Designing a minibinder against a Rhodopirellula thioesterase superfamily protein

Target, the thioesterase superfamily protein: MEEAGLYVVVVHIDCRYRASARYDDEIDIVTRIAKITAAKIIHEYEIRRGDEVLVQATVTLAVIDKNGRLQRVPEALLT

Starting binder: MSKAVKAAKNAAKKLVREEGKKLGDKKLTKEAEKMVEKMAEEVDKGKKPKPPLEFDGKSQLLQYQVIIIFQFLYHLIYN

Predicted complex (target, then binder):
């Protein structure tokens, strides 16, 4: 990610809230990078309370220049 | 700090450390960990997480990943 005009943007969010929680609940948060291509990064998120799934989400990030044109994902993030 | 916010803080720190190793930048990792601590405190007080100002192209991906975790947590707990 270079300071020379590269920007990270969210291009898609798929989020399913299956149940509610309170701020004092004991939860677990699991994140992973599901896929990295030359153009985008796909993250998956899951929030659980014990065995109960509260949130399942998929977020797609892209890298663009100042003109909004897609750029390659930095090579350091590949692998 | 609530159990839910603490879990999000711990998951975000793990993510930052793992991704920071891939980028090979200890200073970036430290700065991102400070952001995690600050955002956890703000969300614990009921403040909505905000996107960062752009400071460093290398750090933008780490910053967005942290914000997304806390945004999902915020909506889960306060909505």
């Amino acid at each position: 990610m270079e300071e020379a005009g590269l920007y990270v943007v969210v291009v898609h969010i798929d989020c399913r809230y299956r149940a509610s929680a309170r701020y004092d609940d004991e939860i677990d948060i699991v994140t992973r990078i599901a896929k990295i291509t030359a153009a985008k990064i796909i993250h998956e998120y899951e929030i659980r309370r014990g065995d109960e799934v509260l949130v399942q989400a998929t977020v797609t990030l892209a890298v663009i220049d100042k003109n909004g044109r897609l750029q390659r994902v930095p090579e350091a993030l590949l692998t | 700090m609530s159990k839910a916010v603490k879990a999000a803080k711990n998951a975000a720190k793990k993510l930052v450390r793992e991704e920071g190793k891939k980028l090979g930048d200890k200073k970036l990792t430290k700065e991102a960990e400070k952001m995690v601590e600050k955002m956890a405190e703000e969300v614990d007080k009921g403040k909505k997480p905000k996107p960062p100002l752009e400071f460093d192209g290398k750090s933008q991906l780490l910053q967005y990943q942290v914000i997304i975790i806390f945004q999902f947590l915020y909506h889960l707990i306060y909505n």

All structures and all effects of mutations were predicted by computer, not measured.

1. The binder mutant K22->N + L76->F ranked lower than the starting design, which was kept. Binder L76, in helix 3, had rested among target S20, A21, I47, L54 and V55, while K22, in helix 1, had only grazed target A76 and T79. The mutant could not be placed reliably on the target. A rigid ring may have fitted the leucine's site poorly, but the two mutations were not tested separately.

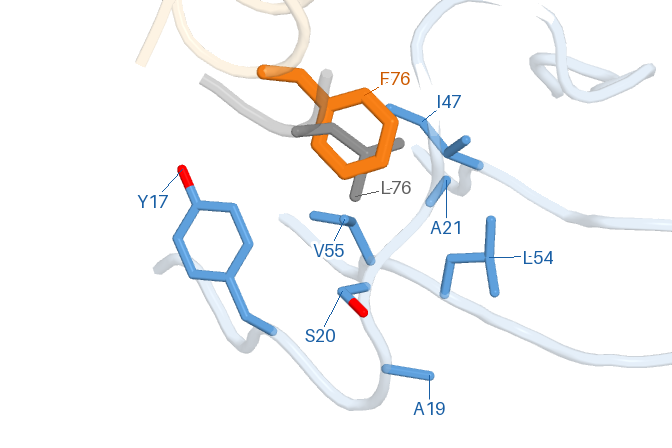
Binder L76->F near target S20, A21, I47, L54 and V55, with the old side chain gray, the new one orange and target residues blue. In every panel, a dashed line is a polar contact in that particular model; the text counts only contacts that most of the models share.

2. G57->R + L61->M ranked about level with the starting design and was not adopted. In binder helix 3, neither glycine nor arginine at 57 made a lasting contact. Methionine at 61 kept the leucine's contacts with target V8 and L77 and exchanged target I41 for L61. One hydrophobic side chain apparently stood in for another.

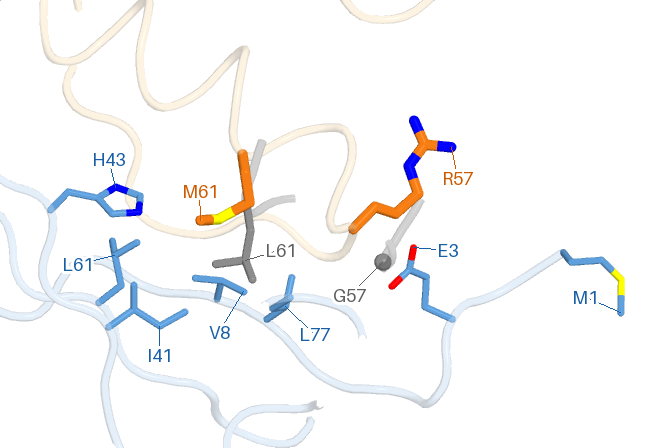
Binder G57->R + L61->M, with target V8, I41, H43, L61 and L77.

3. F72->L + I77->L outperformed the starting design in silico and became the best design so far. Binder F72, late in helix 3, had touched target I13, C15, Y45, A57 and V59. The smaller leucine kept Y45 and A57 and reached Y17 and V55 instead of the others. Binder position 77 retained target Y23 but lost R22. An aliphatic side chain may have settled more easily than a ring at 72, although either mutation could have supplied the gain.

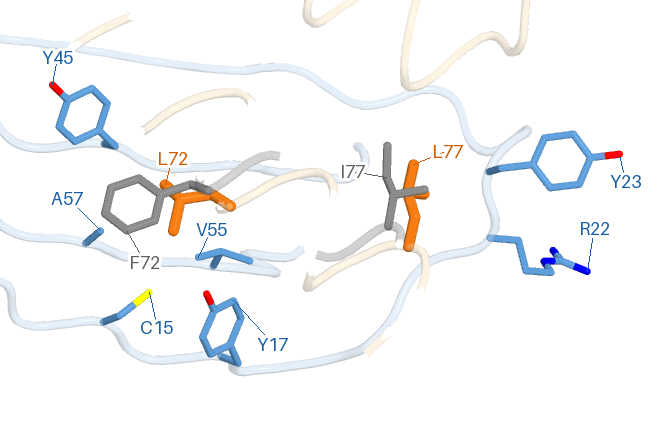
Binder F72->L + I77->L, with target Y17, R22, Y23, Y45, V55 and A57.

4. A4->I + L72->I was less likely to bind, by the model, than the best design so far. Binder A4, at the start of helix 1, had formed a backbone-to-backbone hydrogen bond with target D25. Isoleucine bonded to target Y23 instead, and binder S2 and K3 lost their hydrogen bonds to target Y23 and D24. Binder I72 touched target C15, I47 and V55, leaving Y45. Extra bulk at 4 plausibly disturbed the backbone pairing, though the change at 72 may also have mattered.

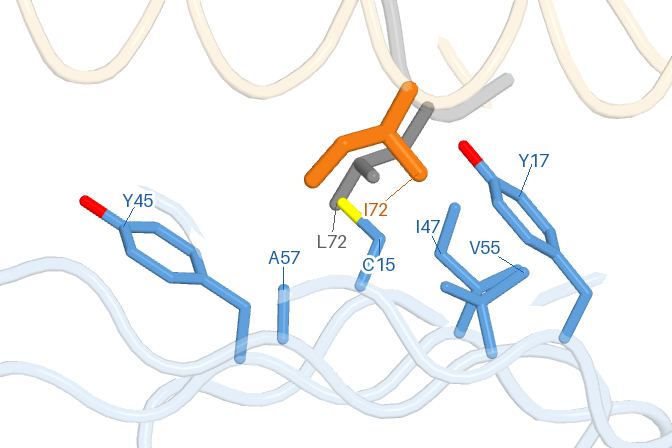
Binder L72->I among target C15, Y17, Y45, I47, V55 and A57.

5. L72->R + H75->L ranked far below the best design so far. Binder L72 had lain against target Y17, Y45, V55 and A57, and binder H75 against target Y17. No dependable arrangement emerged for the mutant. Burying arginine's charge among these largely nonpolar side chains would probably be costly, and replacing the histidine may have added to that cost.

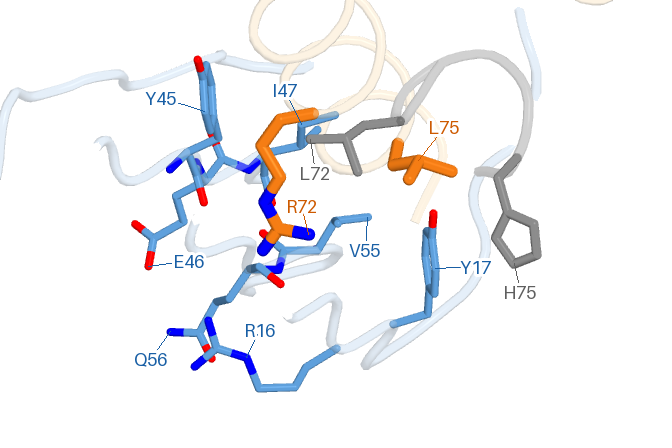
Binder L72->R + H75->L, laid onto the earlier design's pose, near target Y17, Y45, I47 and V55.

6. A4->E + A11->M was expected to be a much weaker binder than the best design so far. Glutamate lost the alanine's hold on target D25 and I27, and the binder shifted, breaking the hydrogen bonds of its S2 and K3. Binder M11, further along helix 1, met target I27, whereas A11 had brushed I29. Either larger side chain could have pushed the helix out of position.

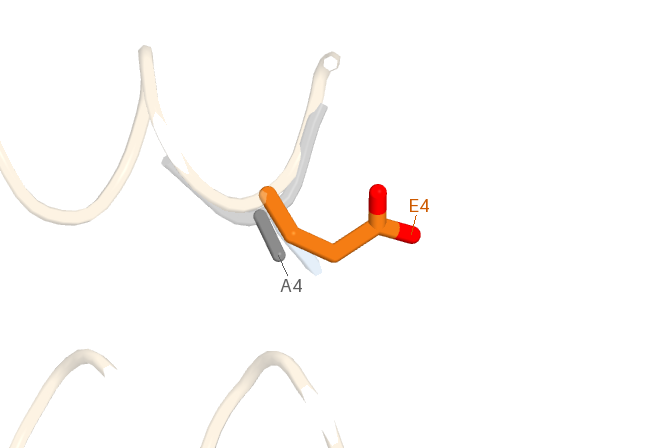
Binder A4->E, with the old binder laid onto the new pose and no target residue near enough to draw.

7. G57->I + L61->Y ranked higher than the best design so far, and both mutations were carried forward. Binder G57 had scarcely reached target Y7, but isoleucine covered target L6, Y7, V8 and V63. Binder L61 had touched target V8 and H43; tyrosine lay against target I41, H43, L61 and L77 and hydrogen-bonded to H43. Binder Q60 also gained a bond to the backbone of target L6. Unlike the pair in mutant 2, these residues added both a nonpolar patch and a polar link, which probably explained the difference.

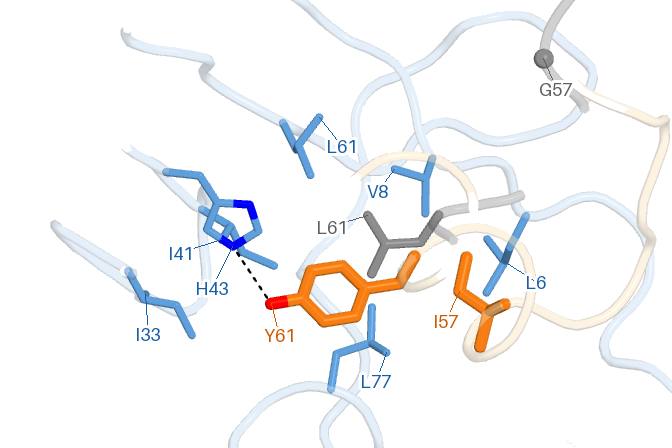
Binder G57->I + L61->Y, with target L6, V8, I41, H43, L61 and L77.

8. A4->N + D56->A underperformed the best design so far by a wide margin in silico. Asparagine bonded to the backbone of target R22 and Y23, but the alanine's bond to target D25 disappeared, as did the hydrogen bonds of binder S2 and K3. A new salt bridge from binder K3 to target E26 evidently did not compensate. Binder loop position 56 had no persistent contact in either form, so position 4 was the likelier cause.

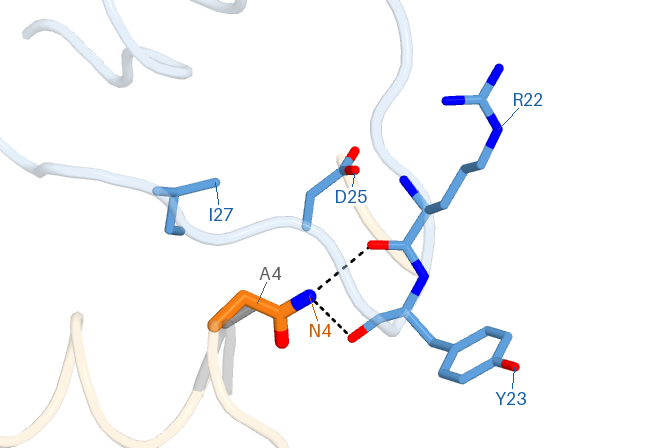
Binder A4->N beside target R22, Y23, D25 and I27.

9. D56->L + Y64->W left the ranking essentially unchanged, so the best design so far stood. Tryptophan, in binder helix 3, covered target V8 and V10 as tyrosine had and added a hydrogen bond to the V8 backbone. Binder L56 picked up target M1. The added contacts brought no clear predicted benefit, a reminder that more contact need not mean a better design.

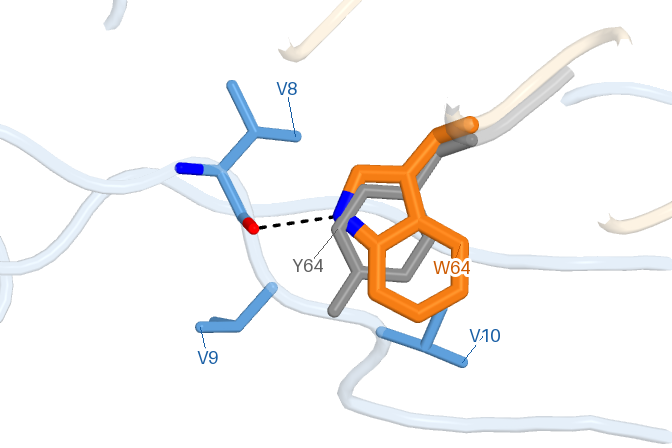
Binder Y64->W beside target V8, V9 and V10.

10. With E19->N + L72->E, the model judged binding far less likely than for the best design so far. Binder position 19, in helix 1, stayed at the fringe of target I33. Binder L72 had sat firmly against target Y45 and A57, whereas glutamate only skimmed Y45 and I47. Together with mutant 5, this suggested that the site disfavored a charge of either sign, since charged groups give up water reluctantly.

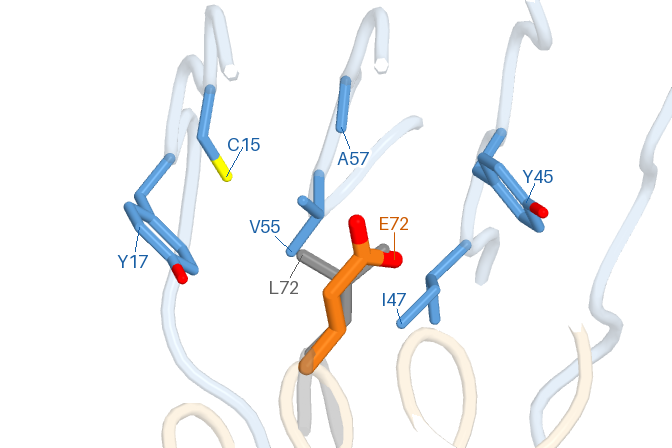
Binder L72->E among target Y17, Y45, I47, V55 and A57.

11. A4->K + Q60->R ranked worse than the best design so far. Lysine touched target A21 in place of D25 and I27, and binder S2 and K3 again lost their hydrogen bonds. In helix 3, binder Q60 had bonded to the backbone of target L6 and V8, while arginine found no stable partner. Two separate attachments to the target's backbone were thus lost, and either could have explained the decline.

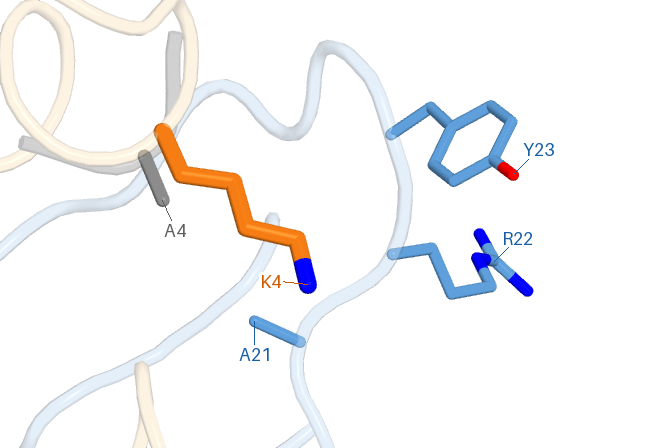
Binder A4->K near target A21, R22 and Y23, with the old binder laid onto the new pose.

12. K22->P + L72->Y fell far behind the best design so far in silico. Binder K22 had contacted target T79, and binder L72 target Y45 and A57, but the mutant's placement was too uncertain to read contacts from. Proline lacks the backbone hydrogen that a helix needs and may have distorted helix 1. Tyrosine may also have been too long or too polar at 72.

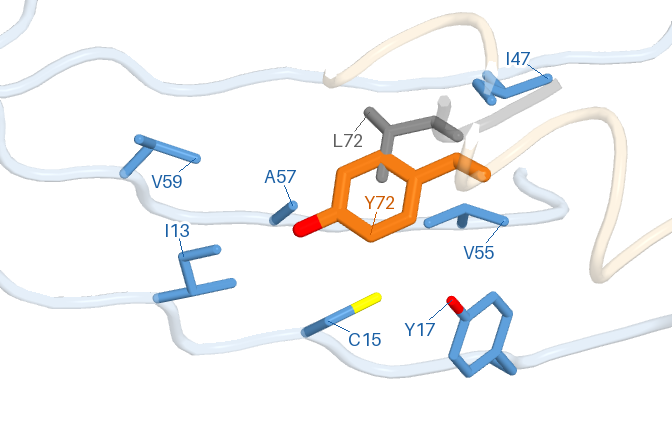
Binder L72->Y, with target I13, C15, Y17, I47, V55, A57 and V59.

13. L15->F + K22->Q was predicted to bind much more weakly than the best design so far. In helix 1, binder L15 had made only light contact with target T31, and phenylalanine engaged both I29 and T31. However, binder Q22 let go of target T79, and binder S2 and K3 lost their hydrogen bonds. The ring may have gained local packing at the price of displacing the start of the helix, although its effect was not isolated.

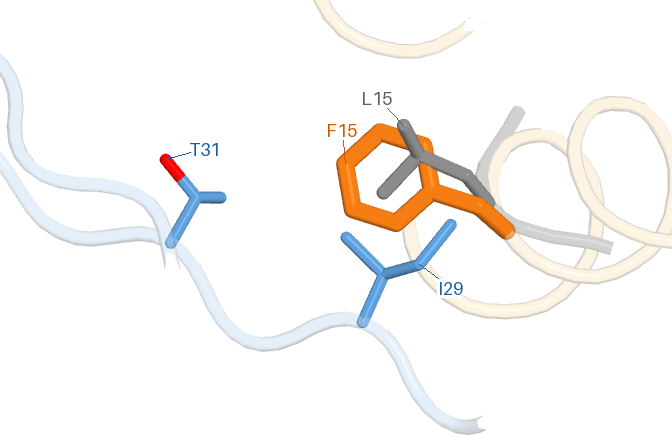
Binder L15->F beside target I29 and T31, with the old binder laid onto the new pose.

14. I69->F + L72->I ranked far lower than the best design so far. Binder F69, in helix 3, kept target T31 and Y45 and added I29. Binder I72 touched only target C15, giving up Y45 and A57, and binder Y61 lost both its packing and its hydrogen bond with target H43. The larger residue at 69 may have changed how the whole helix sat, though this was not separated from the effect at 72.

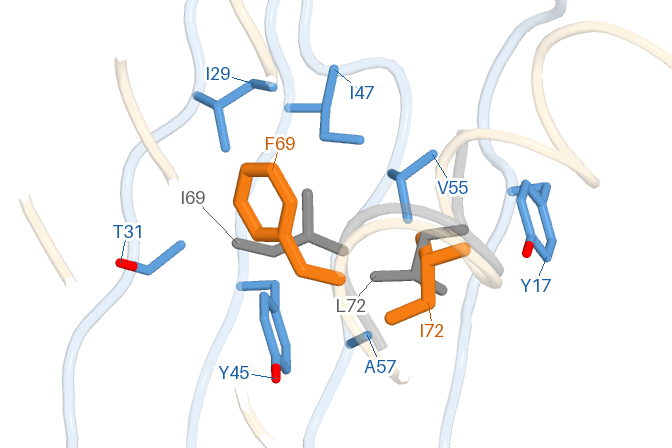
Binder I69->F + L72->I, with target Y17, I29, T31, Y45 and A57.

15. L15->D + L72->I was more likely to bind, by the model, than the best design so far, and replaced it. Binder D15 hydrogen-bonded to target T31, a polar residue suited to a short polar partner. Binder I72 kept target Y45, lost A57 and formed a backbone hydrogen bond with Y17. Binder Y64 gained a bond to the backbone of target V8, although binder Y61 lost its bond to target H43. Because L72->I had also appeared in mutants 4 and 14, either aspartate supplied the gain or the isoleucine's value depended on its companion.

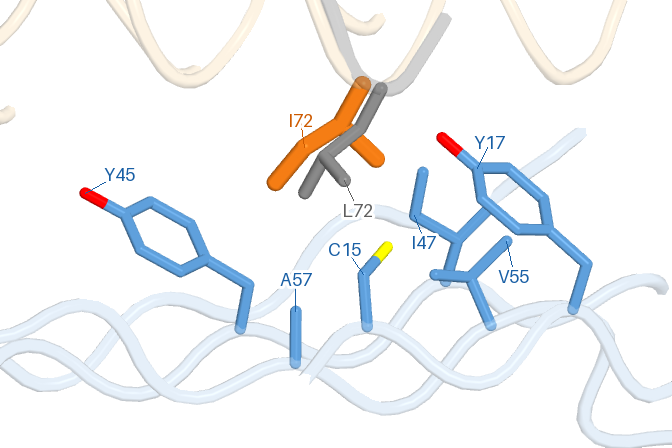
Binder L72->I, with target C15, Y17, Y45, I47, V55 and A57.

16. S59->A + Q65->H underperformed the best design so far in silico. Both positions lay in binder helix 3, and 59 held no regular contact before or after. Binder Q65 had just reached target H43, whereas histidine pressed against I33 and H43, and binder Y61 lost contact with target L61. The new ring may have crowded the tyrosine one helical turn away.

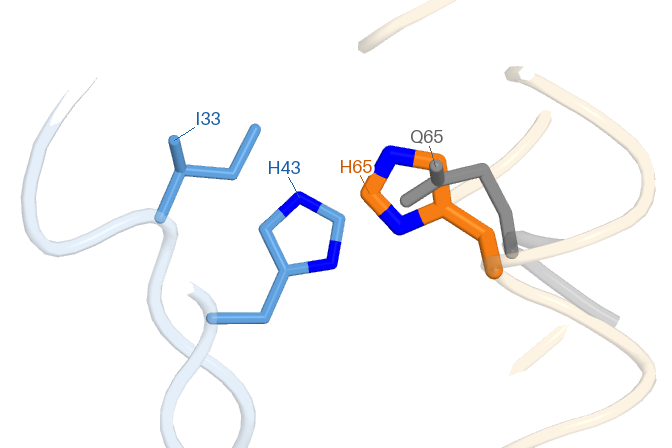
Binder Q65->H beside target I33 and H43.

17. E19->L + K58->A was expected to be a weaker binder than the best design so far. Leucine made fuller contact with target I33 than glutamate had. Binder K58, in helix 3, had brushed target A76 and L77, and alanine brushed only L77. Binder Y64 lost its bond to target V8 and its contact with target L61, but binder Y61 and Q65 gained hydrogen bonds. These mixed changes did not clearly explain the result.

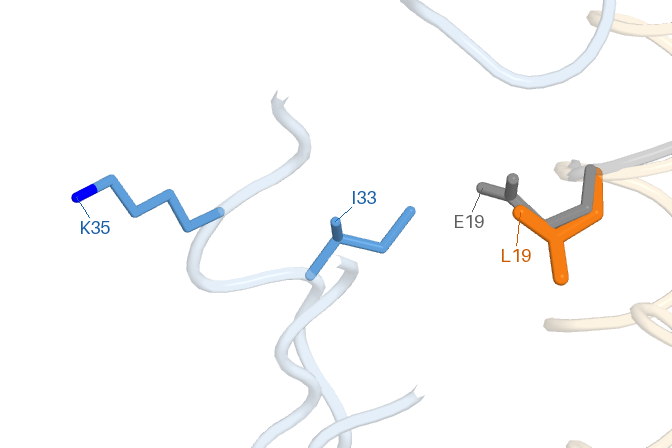
Binder E19->L near target I33 and K35.

18. K58->A + Q65->H ranked below the best design so far. Binder H65 again lay against target I33 and H43, while A58 lost the lysine's faint contacts with target A76 and L77. Each mutation had now appeared in two lower-ranking mutants, but never alone, and the contacts offered no clear cause.

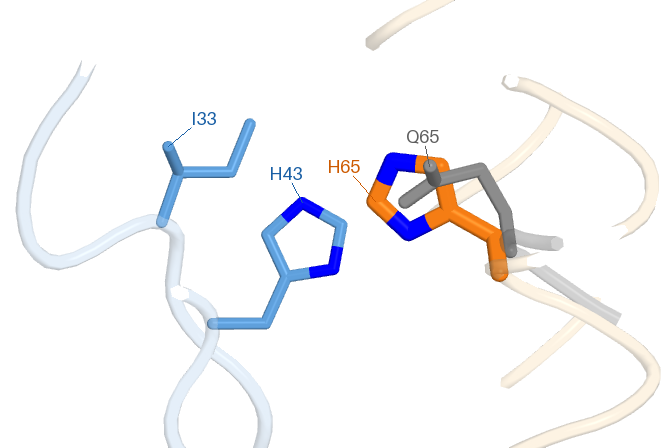
Binder Q65->H, with target I33 and H43.

The best design overall was mutant 15, which ranked far above the start and differed from it by L15->D + G57->I + L61->Y + F72->I + I77->L.

Final binder: MSKAVKAAKNAAKKDVREEGKKLGDKKLTKEAEKMVEKMAEEVDKGKKPKPPLEFDIKSQYLQYQVIIIFQILYHLLYN

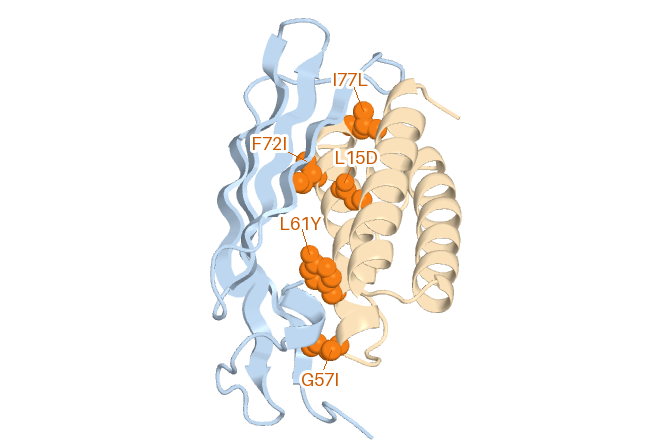
The final complex, with the target pale blue, the binder pale orange and the side chains that differ from the start as orange spheres.

The predictions favored a binder that laid a largely hydrophobic helix 3 across the target's strands. At one end, they preferred the pairing of binder I57, on target L6, Y7, V8 and V63, with binder Y61, on target I41, H43, L61 and L77. Binder Q60 supplied hydrogen bonds to the target's backbone, and position 64 accepted tyrosine or tryptophan over target V8 and V10. Further along, aliphatic binder residues 68, 69 and 72 gathered around target Y45, with leucine or isoleucine favored at 72 depending on context. Binder H75 and L76 met target Y17, with L76 also reaching target I47, L54 and V55, and binder L77 met target Y23.

On the helix 1 side, the predictions favored a small alanine at binder position 4, which apparently let residues 2 to 4 hydrogen-bond to the target's Y23 to D25 loop. The best design also kept alanines at 7 and 11 against target I27 and I29, and offered aspartate at 15 to target T31.

The predictions argued most consistently against larger residues at binder position 4 and charges at 72. They also cautioned against rings at 15, 65, 69 and 76, tyrosine at 72, arginine at 60 and proline at 22, although every mutation was tested with a partner. Across the series, new contacts that came at the expense of the binder's N-terminal hydrogen bonds always accompanied a lower ranking.